An arginine on one helix of the target reaches toward both chains of an antibody Fv. The target is a putative archaeal transcription regulator with a winged helix DNA-binding domain. Every structure and outcome here is a model's prediction, not an experimental result.

The target sequence: MEEKLIKAVSHIKASKYRYKIMISISNKIKLPSEISRDVGIRLNHVSAVLNDLKSHELVECLNEDAKKGRLYKLTKLGKNAIQIIDDQH

The starting Fv: VH: EVKLVESGGGLVQPGGSLRLACATSGFTFNDYRMSWVRQPPGKALEWLGFIRELRNFVTTEYSASVKGRFTISRDNSQSSLYLQMNTLRAEDSATYYCARAAPNLGGAFDYWGQGTLVTVSA VL: DIVMTQSPSSLAVSAGEKVTMNCKSSQSLYSSLDGINLLAWYQQKPGQSPKLLIYWASDRYSGVPDRFTGSGSGTDFALTISSVQAEDLAVYYCKQLLNLDTFGGGTKLEIK

Structure prediction before any mutation:
């Protein structure tokens, strides 16, 4: 297992909200407000977790320069890390 | 194509119970937040609640008007949404709709069923 | 709790006229994180289920004619029909999506 992937798995497991936000997105493309409703936390909390996940290359914003309708998806690293966590139970 | 079909409406006495179903097809049901909305005859739409499943987590929320009396559930194997209504009152008489929250449209309801009529009367 | 207030409750106009109906929320519906106003408009024709017209306050849903325009931001929103057609006979509802879902009371549009 790549060292980067091991660190990603550990980072996600350290916070239930990191995990929940990532599974809210899964194989989809979502707005922060949709994630907020899925997970049941406020938008400013979603923002903080998304910025953290983005800094760890676990999520990406598809339209960083957009002033309207900012969209997020999991990276390949993020998808692989979630799969490992789900395989562990 | 995307279809939502409500059923289970009918006449029921005050204090009674009724279970509504919303059969869905044409989309991956498991991936969507689903809502119930009602409309008394000649009156405004009222949102009742939603259900969202995230792998091992189920999130439900209810309007204050029905919280504690109504329960939303889903059966992903049958692509079906349910509304269990208990302790029914005359003011619960309405057409009941199911609706799908659209991804990437801010959660707006892009598909609705045709509605099923519930009449609560002695 | 977010309260949604629509006005007027009803109006009647002749075909071809311009109409504007209003929707006011008790709290701002603008999300700076998303960059959108979390408001939608629905049309309900007699005997039919509601249909989505406008999302994000101003974006037309697929298949909605150009005569329908959503506008406003924060707490004050409007739906404008630039040249009313006979088939626009309906009740129009706004709905906030910022904190759960709340419909306004509706505006009934009649054609003289």
């Amino acid at each position: 297992m790549e060292e980067k992937l091991i660190k990603a798995v550990s980072h996600i497991k350290a916070s239930k909200y990191r995990y929940k936000i990532m599974i809210s997105i899964s194989n989809k493309i979502k707005l922060p407000s949709e994630i907020s409703r899925d997970v049941g936390i406020r938008l400013n909390h979603v923002s903080a977790v998304l910025n953290d996940l983005k800094s760890h290359e676990l999520v990406e914003c598809l339209n960083e320069d957009a002033k309207k309708g900012r969209l997020y998806k999991l990276t390949k690293l993020g998808k692989n890390a979630i799969q490992i966590i789900d395989d562990q139970h | 194509e995307v279809k939502l079909v409500e059923s289970g409406g009918g006449l029921v006495q005050p204090g009674g119970s009724l279970r509504l179903a919303c059969a869905t097809s044409g989309f991956t049901f498991n991936d969507y937040r689903m809502s119930w909305v009602r409309q008394p005859p000649g009156k405004a739409l009222e949102w009742l609640g939603f259900i969202r499943e995230l792998r091992n987590f189920v999130t439900t929320e209810y309007s204050a008007s029905v919280k504690g009396r109504f329960t939303i559930s889903r059966d992903n194997s049958q692509s079906s949404l349910y509304l269990q209504m208990n302790t029914l009152r005359a003011e619960d008489s309405a057409t009941y709709y199911c609706a799908r929250a659209a991804p990437n449209l801010g959660g707006a309801f892009d598909y609705w069923g045709q509605g099923t009529l519930v009449t609560v009367s002695a | 709790d977010i309260v949604m207030t629509q006005s007027p409750s009803s109006l009647a106009v002749s075909a071809g006229e311009k109409v504007t109906m209003n929707c006011k929320s008790s709290q701002s519906l603008y999300s700076s994180l998303d960059g959108i106003n979390l408001l939608a408009w629905y049309q309900q024709k007699p005997g039919q289920s509601p249909k989505l017209l406008i999302y994000w306050a101003s974006d037309r849903y697929s298949g909605v004619p150009d005569r329908f325009t959503g506008s406003g931001s924060g707490t004050d929103f409007a739906l404008t029909i630039s040249s009313v057609q006979a088939e626009d006979l309906a009740v129009y509802y706004c709905k906030q999506l910022l904190n759960l879902d709340t419909f306004g009371g509706g505006t009934k549009l009649e054609i003289k």

Numbering runs sequentially along each chain. Binder residues are marked heavy-chain or light-chain; all others, including that arginine, Arg37, are the target's. Each mutant is compared with the parent sequence, the best design so far.

Light-chain Asp101, in CDR-L3, forms a salt bridge with Arg37. Does the D101N mutant bind better or worse?

Prediction: Worse. The model cannot place it confidently on the target. Asparagine keeps the shape but drops the charge, so the charge probably matters.

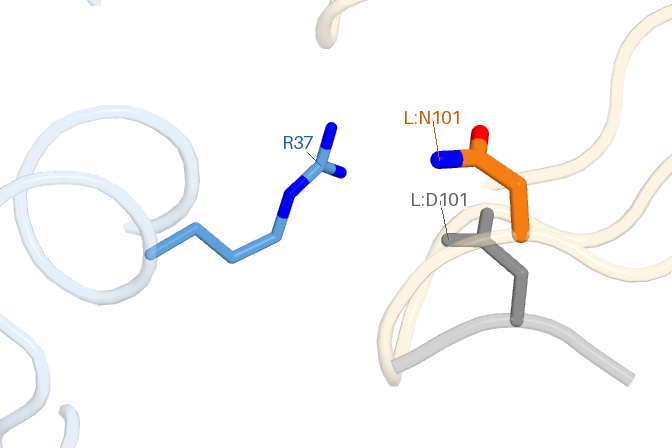
Light-chain D101N beside Arg37, with the old side chain gray, the new one orange and target residues blue. Here and below, any dashes link polar atoms that lie close in one sampled model; some don't hold up in repeat predictions, and the text doesn't count them.

Heavy-chain Pro103, in CDR-H3, only grazes Glu34. Would P103K be an improvement?

Prediction: No, a lateral change. Lysine also just brushes Glu34, and light-chain Leu33 loses contact with Leu43. An opposite charge nearby apparently earns little without a salt bridge.

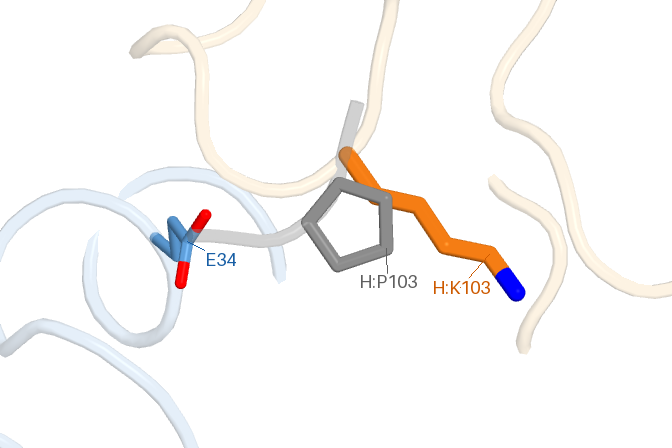
Heavy-chain P103K beside Glu34.

Light-chain Leu38, in CDR-L1, rests against Ser33. Will L38A let the binder engage more strongly?

Prediction: No, less strongly, and no reliable pose emerges. Alanine may leave a gap or give the loop less support.

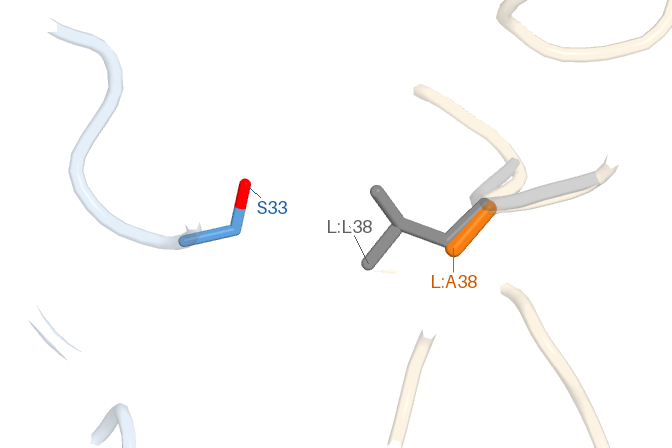
Light-chain L38A, overlaid on the parent pose, with Ser33.

Heavy-chain Leu54, in CDR-H2, nestles among Ile23, Ser24 and Asp38. Does L54R hurt binding?

Prediction: Yes, binding suffers, and the pose becomes uncertain. Although arginine could pair with Asp38, it is probably too long and polar for this spot.

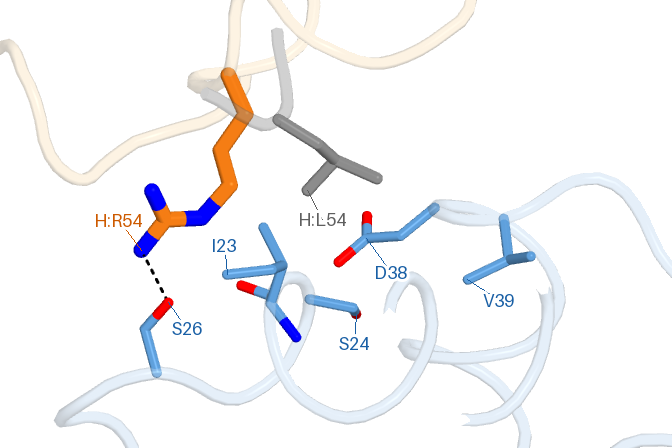
Heavy-chain L54R among Ile23, Ser24, Asp38 and Val39.

Heavy-chain Asp31, in CDR-H1, makes a salt bridge with Lys28. Where should the D31W mutant rank?

Prediction: Below the parent sequence, with no dependable pose. Tryptophan gives up the charge pairing and adds bulk, and either could be responsible.

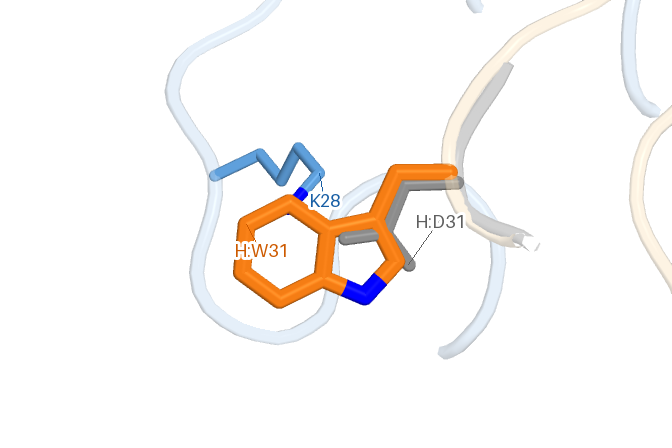
Heavy-chain D31W, overlaid on the parent pose, with Lys28.

Light-chain Ser31, in CDR-L1, lies just within reach of Leu43. Does S31W bind better or worse?

Prediction: Worse. The model settles on no convincing complex. A faint contact need not mean spare room, and the large ring may crowd the interface.

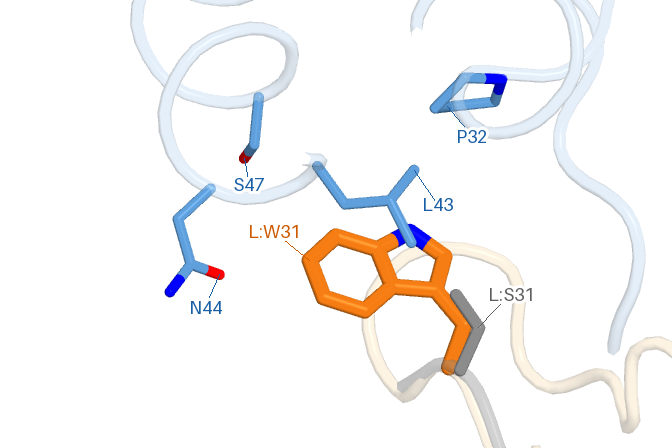
Light-chain S31W near Pro32, Leu43, Asn44 and Ser47.

Light-chain Leu97, in CDR-L3, hydrogen-bonds to Arg37 through its backbone. Would L97Y be an improvement?

Prediction: No, a setback, with the pose left in doubt. Tyrosine offers the same backbone, so perhaps its ring disturbs the loop around Arg37.

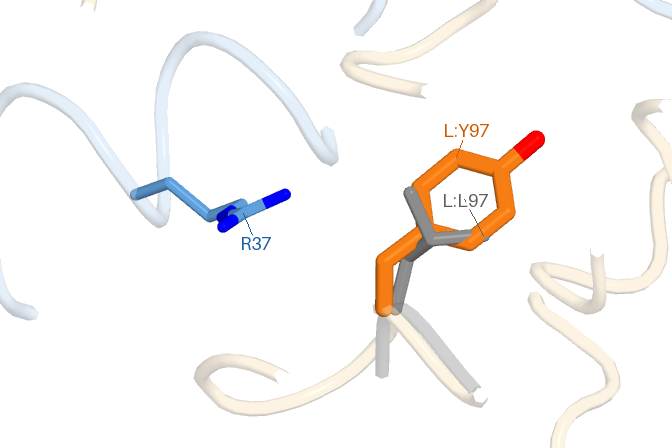
Light-chain L97Y beside Arg37.

Light-chain Asp34, in CDR-L1, lies against Pro32 and Ser33, hydrogen-bonds to the side chain and backbone of Ser33, and pairs backbones with Gly69. Will D34Y strengthen the hold?

Prediction: No, it weakens it, and no trustworthy pose is found. A compact carboxylate suits those hydrogen bonds, which tyrosine probably cannot reproduce.

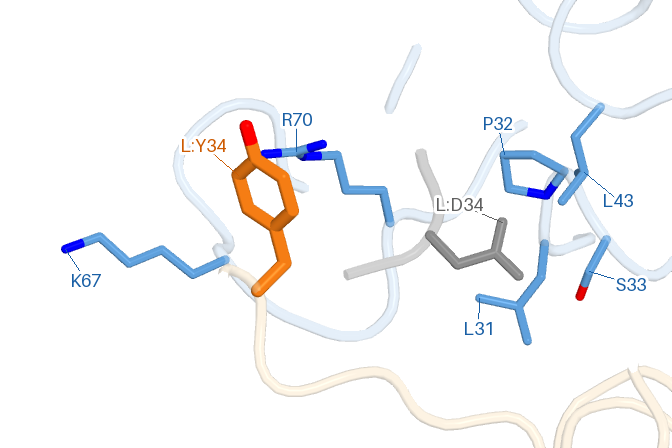
Light-chain D34Y, overlaid on the parent pose, with Leu31, Pro32, Ser33 and Arg70.

Return to heavy-chain Leu54, against Ile23, Ser24 and Asp38. Does L54W hurt binding?

Prediction: Yes, binding suffers, and the placement is unreliable. Tryptophan is hydrophobic but, like arginine, larger than leucine, which suggests a size limit.

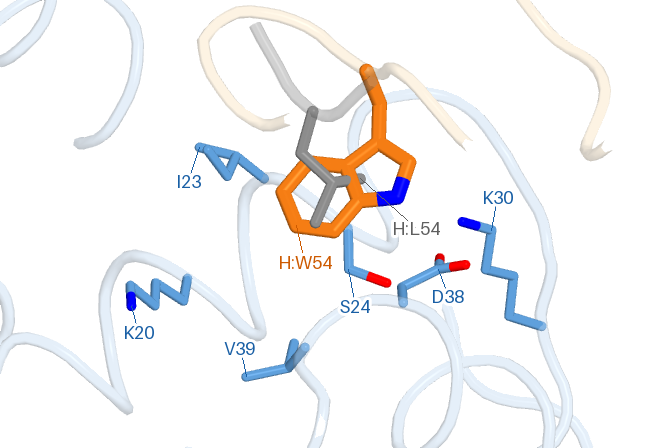
Heavy-chain L54W among Ile23, Ser24, Asp38 and Val39.

Heavy-chain Arg55, in CDR-H2, leans on Ile23 and forms a salt bridge with Asp86. Where should R55Y rank?

Prediction: Below the parent sequence, without a well-defined pose. Tyrosine could cover Ile23, but it has no positive charge for Asp86, the likely cost.

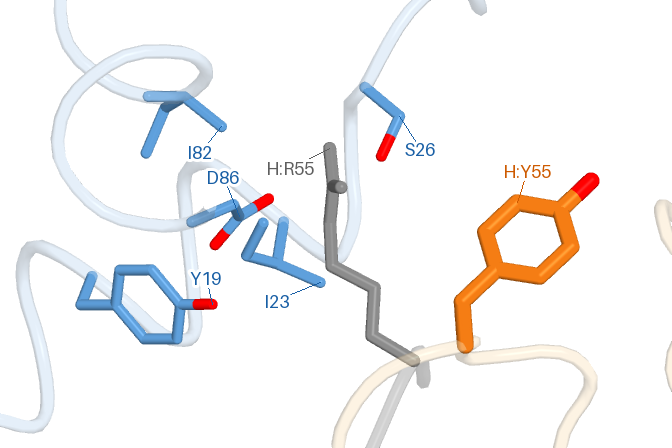
Heavy-chain R55Y near Tyr19, Ile23 and Asp86.

Light-chain Trp56, in CDR-L2, covers Leu31, Lys68 and Gly69. Does W56Y bind better or worse?

Prediction: Worse, and the model is unsure how it docks. These target loops may need tryptophan's broad face, with a smaller aromatic ring falling short.

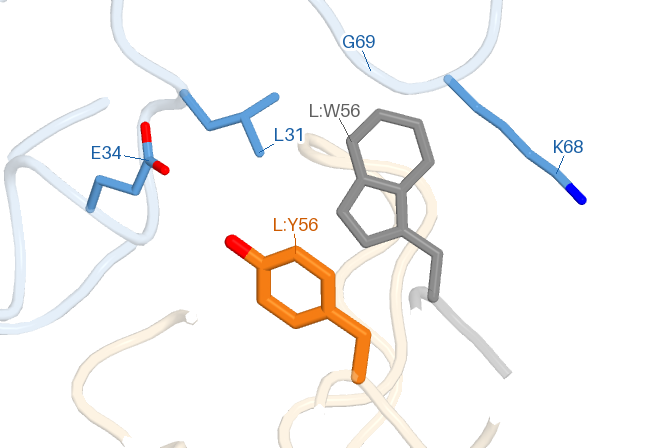
Light-chain W56Y near Leu31, Lys68 and Gly69.

Heavy-chain Glu53, in CDR-H2, has no consistent contact with the target. Would E53H be an improvement?

Prediction: Yes, a large one. Histidine settles against Asp38. Heavy-chain Leu54 now reaches Val39 and heavy-chain Pro103 meets Lys30, while light-chain Asp34 leaves Pro32. Removing a negative charge near Asp38 plausibly lets the loop sit closer. This mutant becomes the parent sequence.

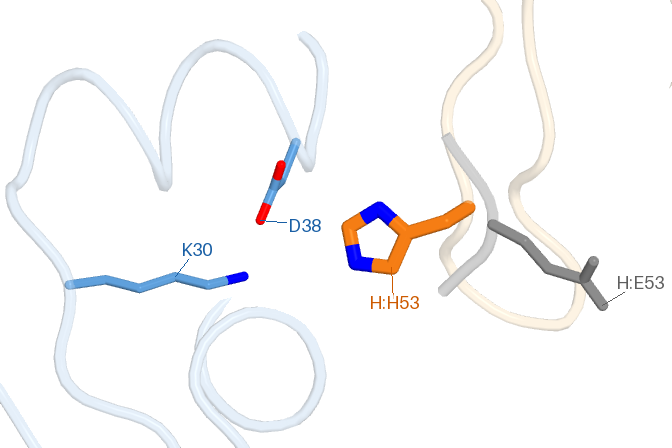
Heavy-chain E53H with Lys30 and Asp38.

Light-chain Leu33, in CDR-L1, touches Leu43 and Ser47. Will L33D let the binder engage more strongly?

Prediction: Yes, much more strongly. Aspartate keeps the Leu43 contact and hydrogen-bonds to Ser47, so a side chain with a polar end may suit this spot better than leucine. Farther away, heavy-chain Asp31 regains its salt bridge with Lys28, which had lapsed, heavy-chain Tyr32 meets that lysine, and heavy-chain Asn104 pairs backbones with Ile29. The edit joins the parent sequence.

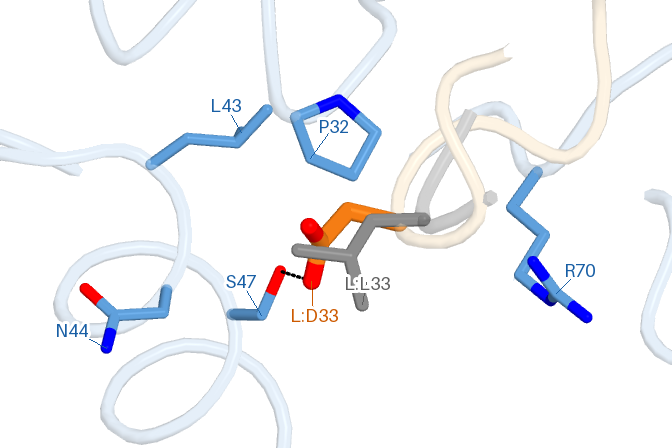
Light-chain L33D near Leu43, Ser47 and Arg70.

Heavy-chain Leu54 now contacts Ile23, Ser24, Asp38 and Val39. Does L54I hurt binding?

Prediction: No, it is essentially neutral. Isoleucine keeps these neighbors except Val39, and heavy-chain Tyr32 slips off Lys28. Alongside arginine and tryptophan, this points to a preference for a medium aliphatic side chain. Leucine stays.

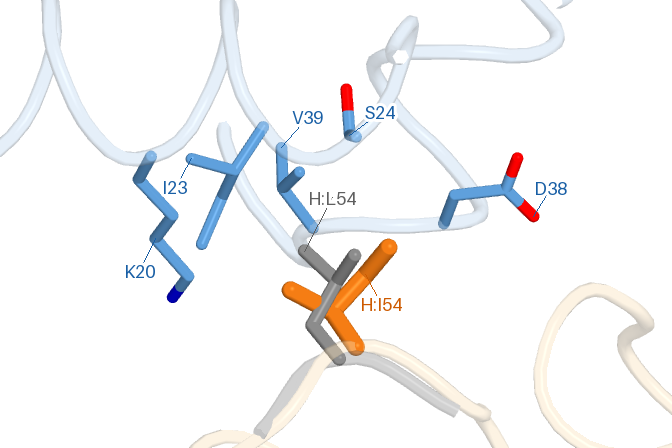
Heavy-chain L54I among Ile23, Ser24, Asp38 and Val39.

Heavy-chain Asn104, in CDR-H3, rests on Ile29 and uses its backbone to hydrogen-bond with Glu34 and the Ile29 backbone. Where should N104G rank?

Prediction: Above the parent sequence. Glycine keeps those bonds but gives up the packing on Ile29, and heavy-chain Leu105 loses a backbone bond to Glu34. The contacts do not explain the gain, though glycine may ease the loop's turn. This edit is carried forward too.

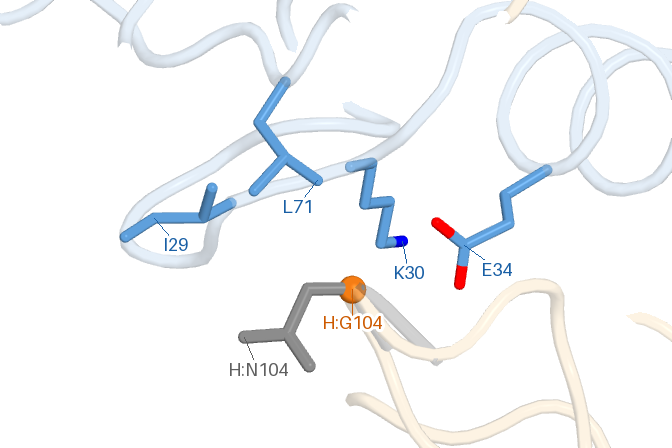
Heavy-chain N104G near Ile29, Lys30 and Glu34.

Light-chain Asp33 touches Leu43, hydrogen-bonds to Ser47 and bonds to Arg70 through its backbone. Does D33Y bind better or worse?

Prediction: Neither, it is about the same. Tyrosine loses the hydrogen bonds but spreads across Leu43, Asn44 and Ser47. Broader packing may compensate, so negative charge seems inessential here. Aspartate stays.

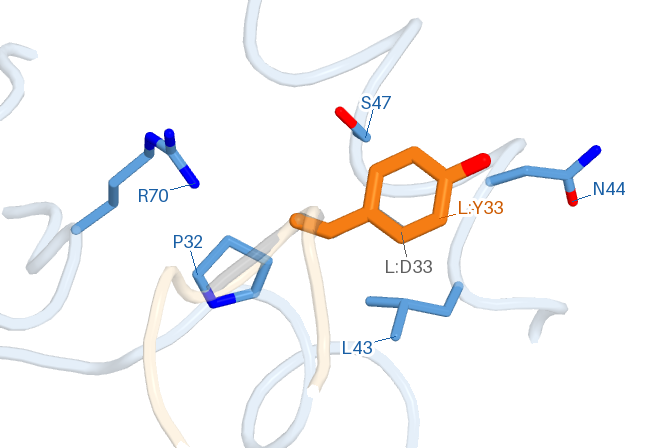
Light-chain D33Y near Leu43, Asn44, Ser47 and Arg70.

Heavy-chain Phe57, in CDR-H2, lies along Lys20. Would F57T be an improvement?

Prediction: No, a lateral change. Threonine touches Val39 instead, apparently trading one modest contact for another. The parent sequence stands.

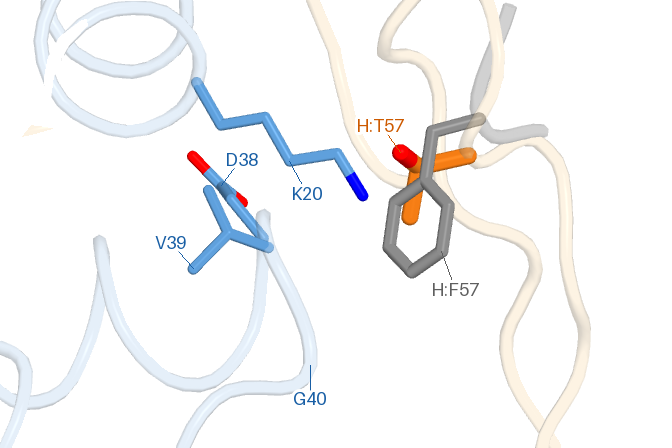
Heavy-chain F57T near Lys20 and Val39.

Light-chain Leu97 still holds Arg37 through its backbone. Will L97G let the binder engage more strongly?

Prediction: No, about as strongly, so the edit is not kept. The backbone bond survives. With glycine tolerated and tyrosine not, the side chain probably just needs to stay out of the way.

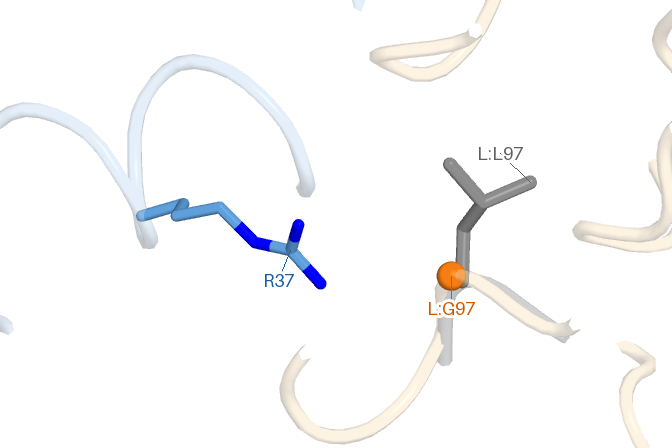
Light-chain L97G beside Arg37.

The best design carries heavy-chain E53H and N104G with light-chain L33D. It is predicted to bind far better than the starting Fv, with a confidently modelled interface.

Its sequence: VH: EVKLVESGGGLVQPGGSLRLACATSGFTFNDYRMSWVRQPPGKALEWLGFIRHLRNFVTTEYSASVKGRFTISRDNSQSSLYLQMNTLRAEDSATYYCARAAPGLGGAFDYWGQGTLVTVSA VL: DIVMTQSPSSLAVSAGEKVTMNCKSSQSLYSSDDGINLLAWYQQKPGQSPKLLIYWASDRYSGVPDRFTGSGSGTDFALTISSVQAEDLAVYYCKQLLNLDTFGGGTKLEIK

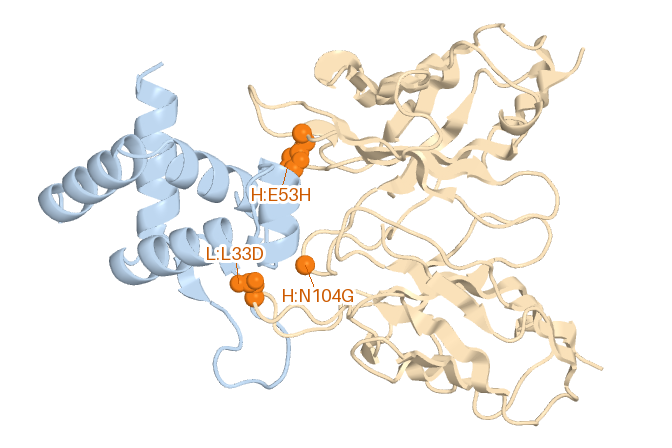
The final complex, with the target pale blue, the binder pale orange and side chains that differ from the start as orange spheres.

So what does this target want? The predictions favor keeping its charges paired: light-chain Asp101 with Arg37, heavy-chain Asp31 with Lys28, and heavy-chain Arg55 with Asp86. Near Asp38 they favor histidine over glutamate at heavy-chain 53, beside a leucine-sized aliphatic residue at heavy-chain 54. At heavy-chain 104, where the backbone bonds to Ile29 and Glu34, they prefer glycine to asparagine.

In the light chain they favor Asp34 for hydrogen bonds to Ser33, Leu38 nearby, and the broad ring of Trp56 over Leu31 and Gly69. Light-chain 33 does well with aspartate or tyrosine facing Leu43 and Ser47, while heavy-chain 57 and 103 tolerate the replacements tried. The predictions argue against breaking the salt bridges, shrinking light-chain Leu38 or Trp56, and adding bulk at heavy-chain 54 or light-chain 31, 34 and 97.